Interviewer: The target is a small RNA 2'-O-methyltransferase from an unclassified Wenzhouxiangella, possibly just one domain of it: MMEGLSVLHEARLDQALHRVRASGARRVVDLGCGAGLLLHRLANEEQLEQVVGLESCPHTLAQARQLVAGHSRPPFPQLQLINGSYTESQPSLDDFDAAAMVETIEHINPGKLSAMERVVFEEMRPRVVYVTTPNSEYNCLYGLRPGEFRESDHKFEWDRARFGQWAQGVAQRNSYRVALEGIGEEDPDFGPPTQAACFSRID

The starting binder is a nanobody, numbered sequentially along its chain: DVQLQASGGGSVQAGGSLRLSCVASQNVDDMVLTGWYRQVPGSQRERVALIHNGKPEYAGSVEGRFTISRDNAKNSIYLQMNNLKPEDSAVYYCRAVKGGSYWGQGTQVTVSS

In silico complex, binder last:
């Protein structure tokens, strides 16, 4: 699957950055930061005070450290990379304005989704949480067969109804508002290739 | 790539019938979706009738009047349109999905009062 620096992935990173900027956030966490592509963009945002990347895979995090080397100095934000999981409590991350979760939730064991919800939306509780994930309805346009995922390490991919149900449930349980949007060229029957939820804390 | 060629449009009076045909360059029996869409100038293209994973589906505005079918031996998708109304006037496009999305060039349907 062509998900690396593809046009679609650049659109996902651009939209996540746009939502961070629009939120007025100064302290931002990139949950599941991967090899650091969003981190690199955030690290160049001089209006930000602090940027943290959280990644559970040590090898992948090492790639992120290499990509963002040299950015942690004025006028750039303070930059920290942490080896860890957002399905486990992260007490050091409880004072952030925005969290981005770009193309990451599909890697969680479904049995850990409740723990992720507690950690991100109850414990960390940023003003804004931006989530992107594949829209499984679009997979046939990539030639994938029923039941196949875009990447071999995805644990699930949801259609729009299922993602919407999840997002509305999370928002209602945790006192957030949520708005859903698509990323990438929309298909009249299958929707966008990527679906996203922008959560805004009510209080 | 899949090439699609639509035909069968024309002018009819309200209450009339037309049959649209769409010939594909490949077999249509293993396509995820085959169907017909329509568009009037200045509007978005809208779904009319489709076969999705072998199951026919229809827009509410055409249900009971239009029938989608296909002939796998001829690599063809058909739209039988009965009891036509002026609001059915549009350019009709056929579509096929197989590892990508492919569209025909369109065929004009005009229904006069």
């Amino acid at each position: 699957m062509m998900e690396g620096l593809s046009v679609l992935h650049e659109a996902r990173l651009d939209q996540a950055l746009h939502r961070v900027r629009a939120s007025g956030a100064r302290r931002v966490v990139d949950l599941g930061c991967g090899a650091g592509l969003l981190l690199h963009r955030l690290a160049n945002e001089e209006q930000l005070e602090q940027v943290v990347g959280l990644e559970s895979c040590p090898h992948t995090l090492a790639q992120a450290r290499q990509l963002v080397a040299g950015h942690s100095r004025p006028p750039f934000p303070q930059l920290q990379l942490i080896n860890g999981s957002y399905t486990e409590s992260q007490p050091s991350l409880d004072d952030f304005d925005a969290a981005a979760m770009v193309e990451t939730i599909e890697h969680i064991n479904p049995g850990k989704l409740s723990a992720m919800e507690r950690v991100v939306f109850e414990e960390m509780r940023p003003r804004v949480v931006y989530v992107t994930t594949p829209n499984s309805e679009y997979n046939c346009l990539y030639g994938l067969r029923p039941g196949e995922f875009r990447e071999s390490d995805h644990k699930f991919e949801w259609d729009r109804a299922r993602f919407g149900q999840w997002a509305q449930g999370v928002a209602q349980r945790n006192s957030y508002r949520v708005a859903l949007e698509g990323i990438g060229e929309e298909d009249p029957d299958f929707g966008p290739p990527t679906q996203a939820a922008c959560f805004s804390r009510i209080d | 790539d899949v090439q699609l060629q639509a035909s069968g449009g024309g002018s009819v009076q309200a209450g009339g019938s037309l049959r649209l045909s769409c010939v594909a360059s490949q077999n249509v029996d293993d396509m995820v979706l085959t169907g017909w869409y329509r568009q009037v100038p200045g509007s978005q293209r809208e779904r009319v009738a489709l076969i999705h994973n072998g199951k026919p589906e229809y827009a509410g505005s055409v249900e009971g009047r239009f029938t989608i079918s296909r002939d796998n031996a001829k690599n063809s998708i058909y739209l039988q349109m009965n009891n036509l109304k002026p609001e059915d006037s549009a350019v009709y496009y056929c579509r096929a999905v197989k590892g990508g999305s492919y569209w025909g060039q369109g065929t004009q349907v005009t229904v006069s009062s």

Where do they meet?

Designer: At the target's helical residues C140 and L141 and a loop carrying D187, D189 and F190. The binder reaches them through CDR1, CDR3 and framework residue Y37. All structures and outcomes here are computed rather than measured, so real binding may differ.

Interviewer: The binder's K98, in CDR3, has no lasting contact with the target. Is K98→F predicted to strengthen or weaken binding?

Designer: Predicted to strengthen it, so this becomes the best design so far. F98 finds no lasting contact either, which leaves the gain unexplained.

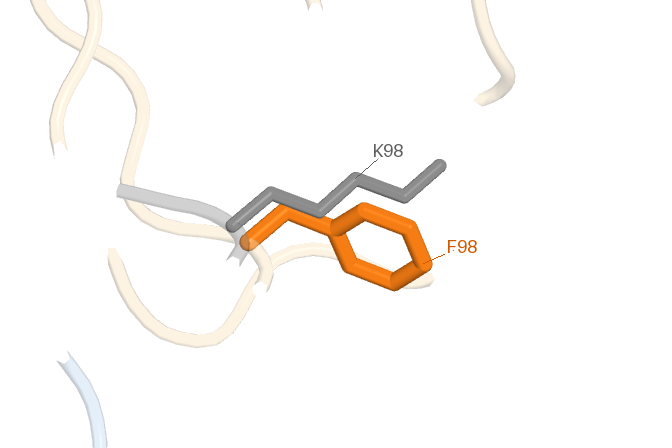
K98→F, with no target residue near enough to draw; close-ups show the old side chain in gray, the new one in orange and target residues in blue. These views use one predicted model apiece and draw its polar contacts as dashes; a bond that most other predictions lack is treated as absent in the text.

Interviewer: The binder's L33, in CDR1, rests against the target's D189 and F190, while R95, in CDR3, forms salt bridges to D187 and D189. Does L33→F with R95→E reduce predicted affinity?

Designer: Yes, sharply, and the variant has no reliable placement on the target. Glutamate probably repels the aspartates that arginine attracts, though either substitution could contribute.

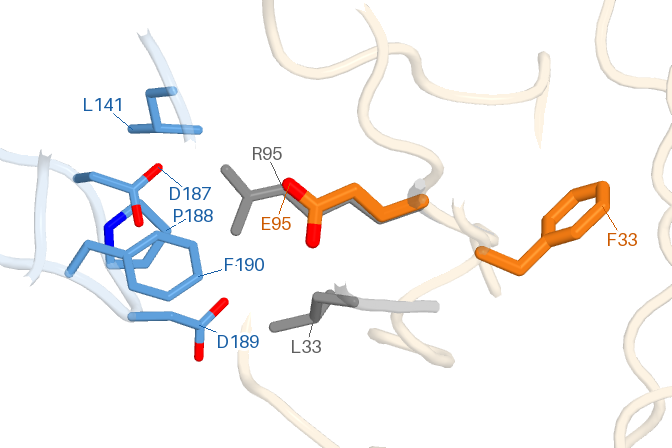
L33→F and R95→E laid onto the earlier design's pose, near the target's D187, D189 and F190.

Interviewer: What is the expected effect of R95→N alone, at that same salt-bridging position?

Designer: Expected to diminish binding greatly, with no convincing bound arrangement. Asparagine is short and neutral, so losing the arginine's charge and reach seems damaging even without adding repulsion.

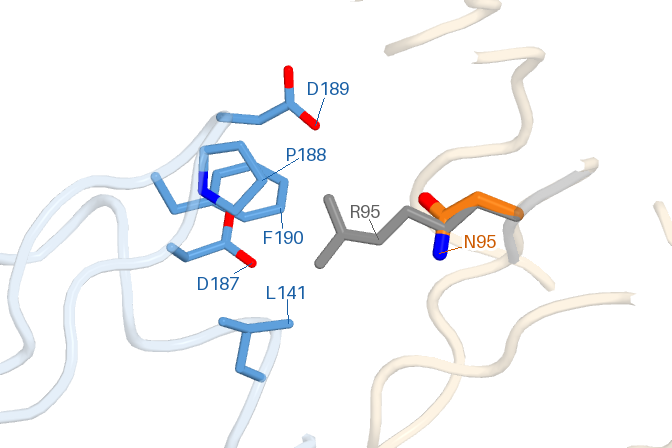
R95→N laid onto the earlier design's pose, near the target's D187 and D189.

Interviewer: The binder's S101, in CDR3, only grazes the target's L141. Is S101→N predicted to strengthen or weaken binding?

Designer: Predicted to weaken it, and the placement becomes uncertain. Asparagine may fit the loop less well, but so faint a contact explains little.

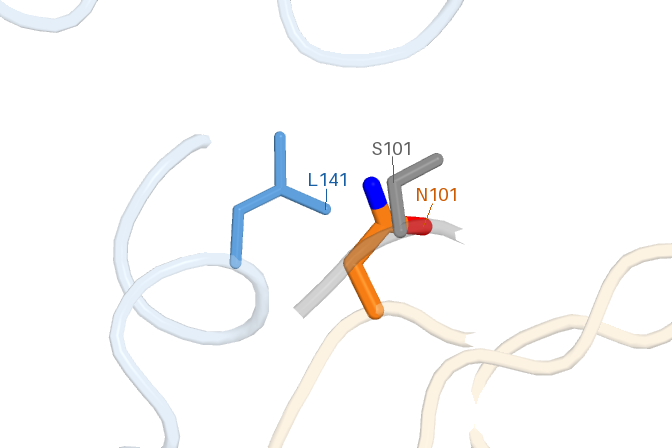
S101→N beside the target's L141.

Interviewer: Next door, G100 brushes the target's C140 and L141. Does G100→T reduce predicted affinity?

Designer: No, it stays about the same, and the substitution isn't kept. T100 brushes the same residues. Elsewhere, the binder's D30 gains a backbone hydrogen bond to the target's R145, and F98 settles against G143 and R145, without a clear net benefit.

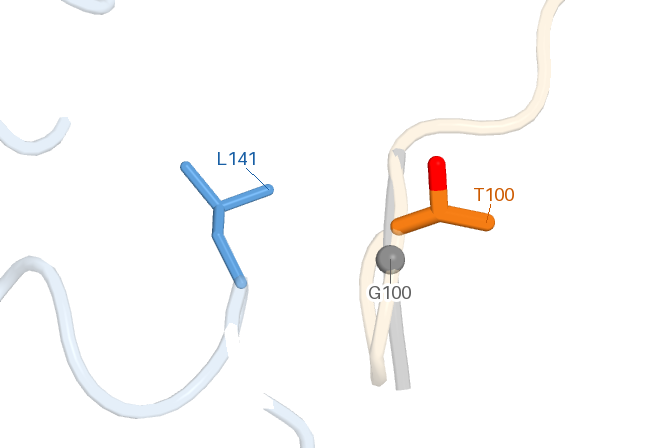
G100→T beside the target's L141.

Interviewer: Back at the binder's R95, paired with the target's D187 and D189, what is the expected effect of R95→S?

Designer: Expected to diminish binding severely, with no dependable pose. Serine can hydrogen-bond, but like asparagine it is uncharged and probably too short to replace those interactions.

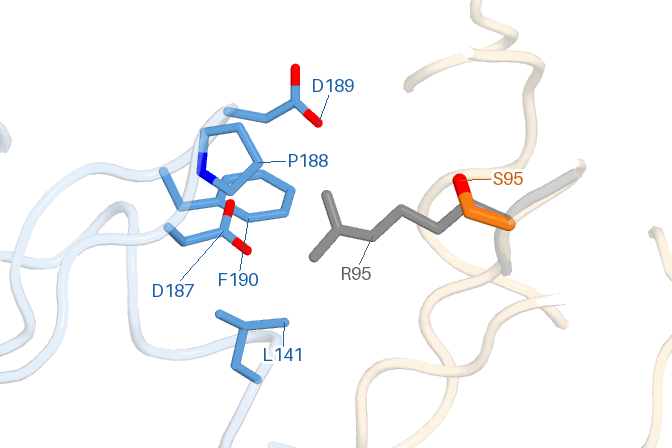
R95→S laid onto the earlier design's pose, near the target's D187 and D189.

Interviewer: The binder's L33 lies against the target's D189 and F190. Is L33→D predicted to strengthen or weaken binding?

Designer: Predicted to weaken it greatly, leaving the binder without a clear placement. Aspartate likely gives up hydrophobic contact with F190 while bringing negative charge close to D189.

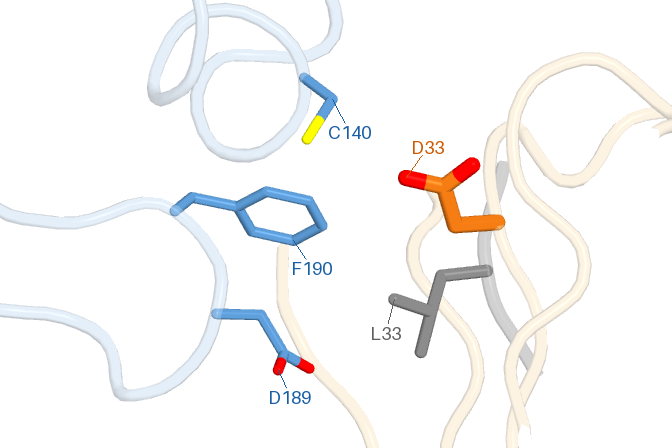
L33→D near the target's C140, D189 and F190.

Interviewer: The binder's V32, in CDR1, sits against the target's C140, next to L33 on D189 and F190. Does V32→Y with L33→V reduce predicted affinity?

Designer: Yes, by a wide margin, and no trustworthy pose emerges. Tyrosine may crowd C140 and valine may fall short of F190, but their effects can't be separated here.

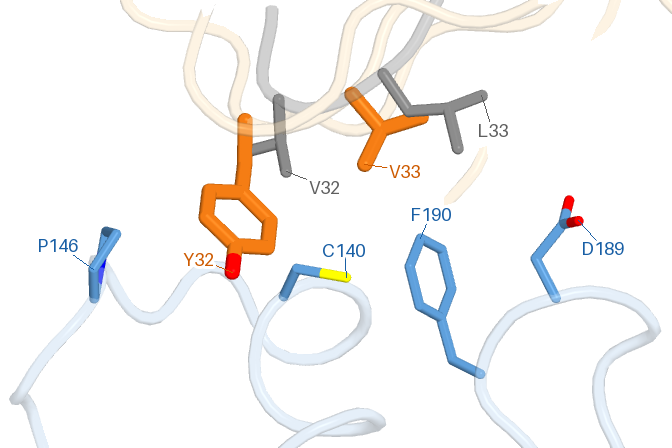
V32→Y and L33→V near the target's C140, P146, D189 and F190.

Interviewer: What is the expected effect of V32→F alone, at that contact with C140?

Designer: Expected to diminish binding, with the placement again in doubt. Both variants with a ring here lose ground, suggesting that the space suits a compact side chain.

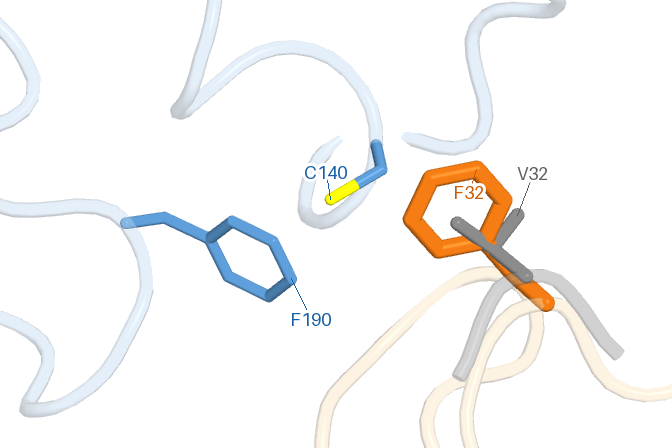
V32→F near the target's C140 and F190.

Interviewer: Take L33→M, where leucine meets the target's D189 and F190, together with G100→Y, where glycine skims C140 and L141. Is that variant predicted to strengthen or weaken binding?

Designer: Predicted to weaken it, with no settled pose. Methionine stays hydrophobic but changes shape, while tyrosine adds considerable bulk. Either might disturb the fit.

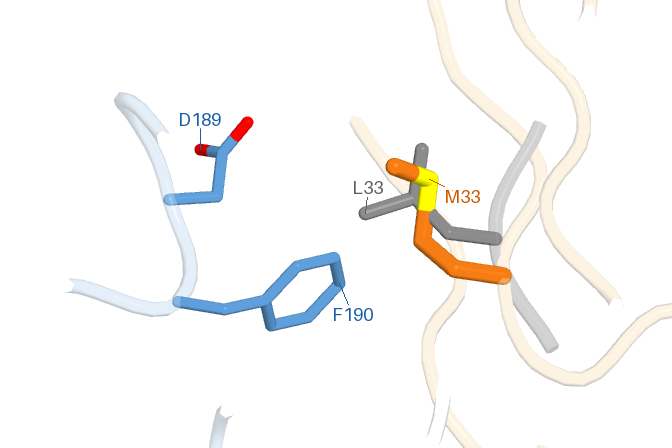
L33→M near the target's D189 and F190.

Interviewer: Does G100→Y alone, at that light contact with C140 and L141, reduce predicted affinity?

Designer: Yes, it reduces it, and the pose is unreliable. Since threonine is tolerated, the trouble is probably tyrosine's size rather than a strict need for glycine. This could also account for the previous loss, so methionine's effect at 33 remains open.

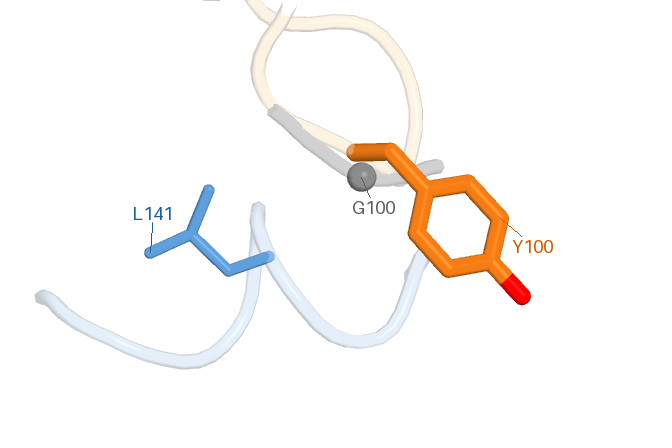
G100→Y beside the target's L141.

Interviewer: The binder's L50, in CDR2, just reaches the target's D189. What is the expected effect of L50→R?

Designer: Expected to enhance binding, and it joins F98 in the best design so far. R50 forms a salt bridge with D189. A long, positive side chain plausibly suits this acidic loop better than leucine does.

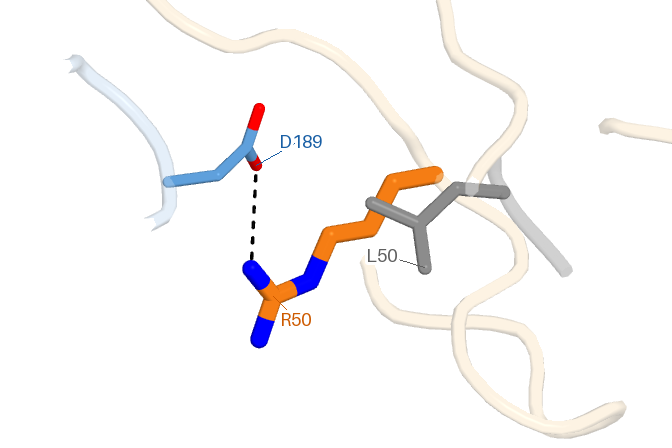
L50→R beside the target's D189.

Interviewer: The binder's T34, in CDR1, has no persistent target contact, and H52, in CDR2, lightly touches the target's F190. Is T34→L with H52→M predicted to strengthen or weaken binding?

Designer: Predicted to strengthen it greatly, so both enter the best design so far. M52 nestles against F190, while L34 still makes no lasting contact. The binder's F98 now lies against the target's G143 and R145, and G99 forms a backbone-to-backbone hydrogen bond with C140. Flexible, nonpolar methionine may suit the aromatic ring, and leucine may steady the binder's own structure, but the credit belongs to the pair.

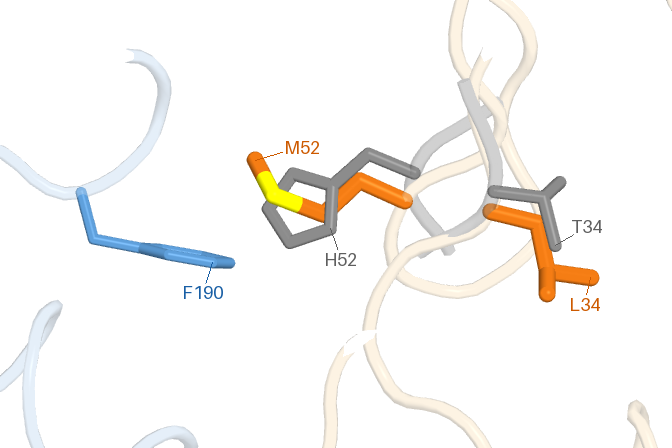
T34→L and H52→M, with the target's F190.

Interviewer: In CDR3, V97 sits against the target's L141 and F190, and F98 against G143 and R145. Does V97→E with F98→Y reduce predicted affinity?

Designer: Yes, steeply, and no credible pose remains. Putting a charge between hydrophobic residues is the likelier cause, although tyrosine's added hydroxyl may matter too.

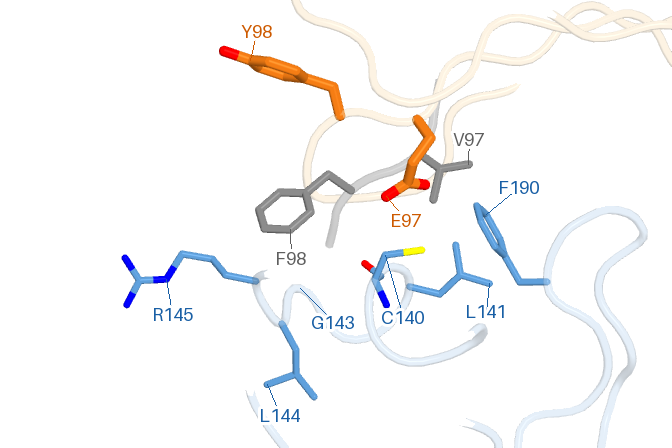
V97→E and F98→Y near the target's L141, G143, R145 and F190.

Interviewer: What is the expected effect of combining F98→Y, at the G143 and R145 contact, with R95→Q, at the salt bridges to D187 and D189?

Designer: Expected to diminish binding greatly, again without a reliable placement. Glutamine lacks the positive charge, like every other replacement for R95, which could be enough to explain the loss. What F98→Y does alone is unknown.

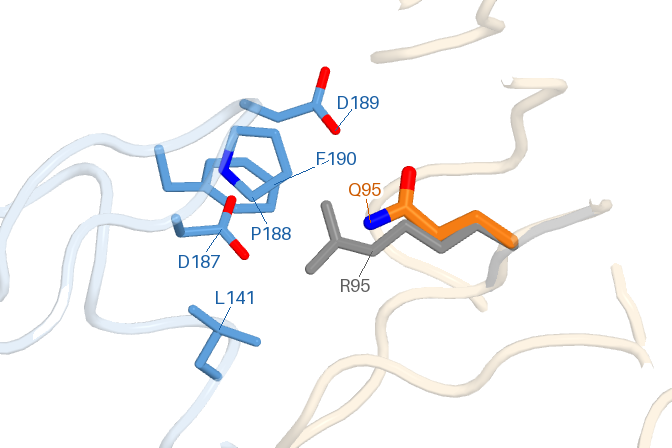
R95→Q laid onto the earlier design's pose, near the target's D187 and D189.

Interviewer: The binder's D30, in CDR1, makes glancing contact with the target's R145. Is D30→E predicted to strengthen or weaken binding?

Designer: Neither; predicted binding stays about the same, so D30 remains. E30 forms a salt bridge and a backbone hydrogen bond with R145, and F98 gains contact with the target's C140. Perhaps competition from water offsets the new polar interactions, but the contacts alone don't explain the tie.

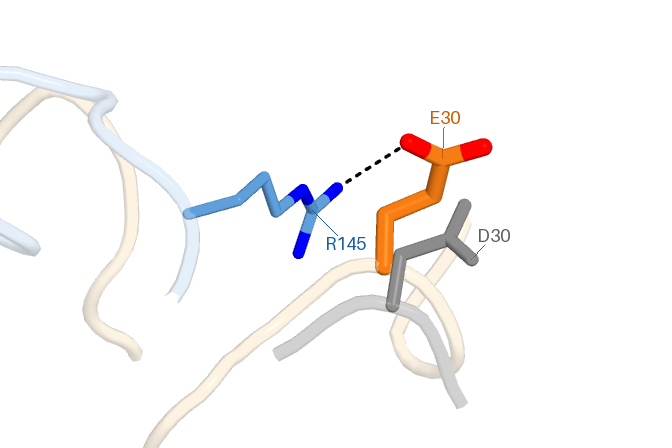
D30→E beside the target's R145.

Interviewer: Which design comes out best overall?

Designer: The one carrying T34→L, L50→R, H52→M and K98→F. It is predicted to bind far better than the starting nanobody, with moderate confidence in the interface. Its sequence is: DVQLQASGGGSVQAGGSLRLSCVASQNVDDMVLLGWYRQVPGSQRERVARIMNGKPEYAGSVEGRFTISRDNAKNSIYLQMNNLKPEDSAVYYCRAVFGGSYWGQGTQVTVSS

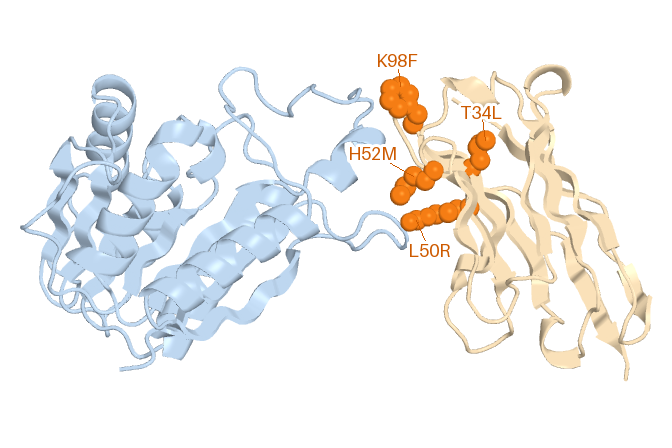
The whole final complex, with the target in pale blue, the binder in pale orange and side chains that differ from the start as orange spheres.

Interviewer: What does this target want from a binder?

Designer: The predictions favor positive charge facing its acidic loop. The binder's R95 pairs with D187 and D189, and every variant replacing it fares far worse. R50 and framework residue R47 also form salt bridges to D189, and Y37 hydrogen-bonds to it.

Beside that, they favor well-fitted hydrophobic side chains on the binder: compact V32 against the target's C140, L33 and M52 against F190, and V97 against L141 and F190. M52's support comes only in combination with L34. In CDR3, F98 lies along the target's G143 and R145, while G99 and G100 hydrogen-bond backbone to backbone with C140 and L141, respectively.

They argue against neutral or acidic replacements at binder position 95, aspartate at 33 and probably glutamate at 97, as well as aromatic rings at 32, tyrosine at 100 and asparagine at 101. And as E30 shows, an extra salt bridge does not necessarily improve predicted binding.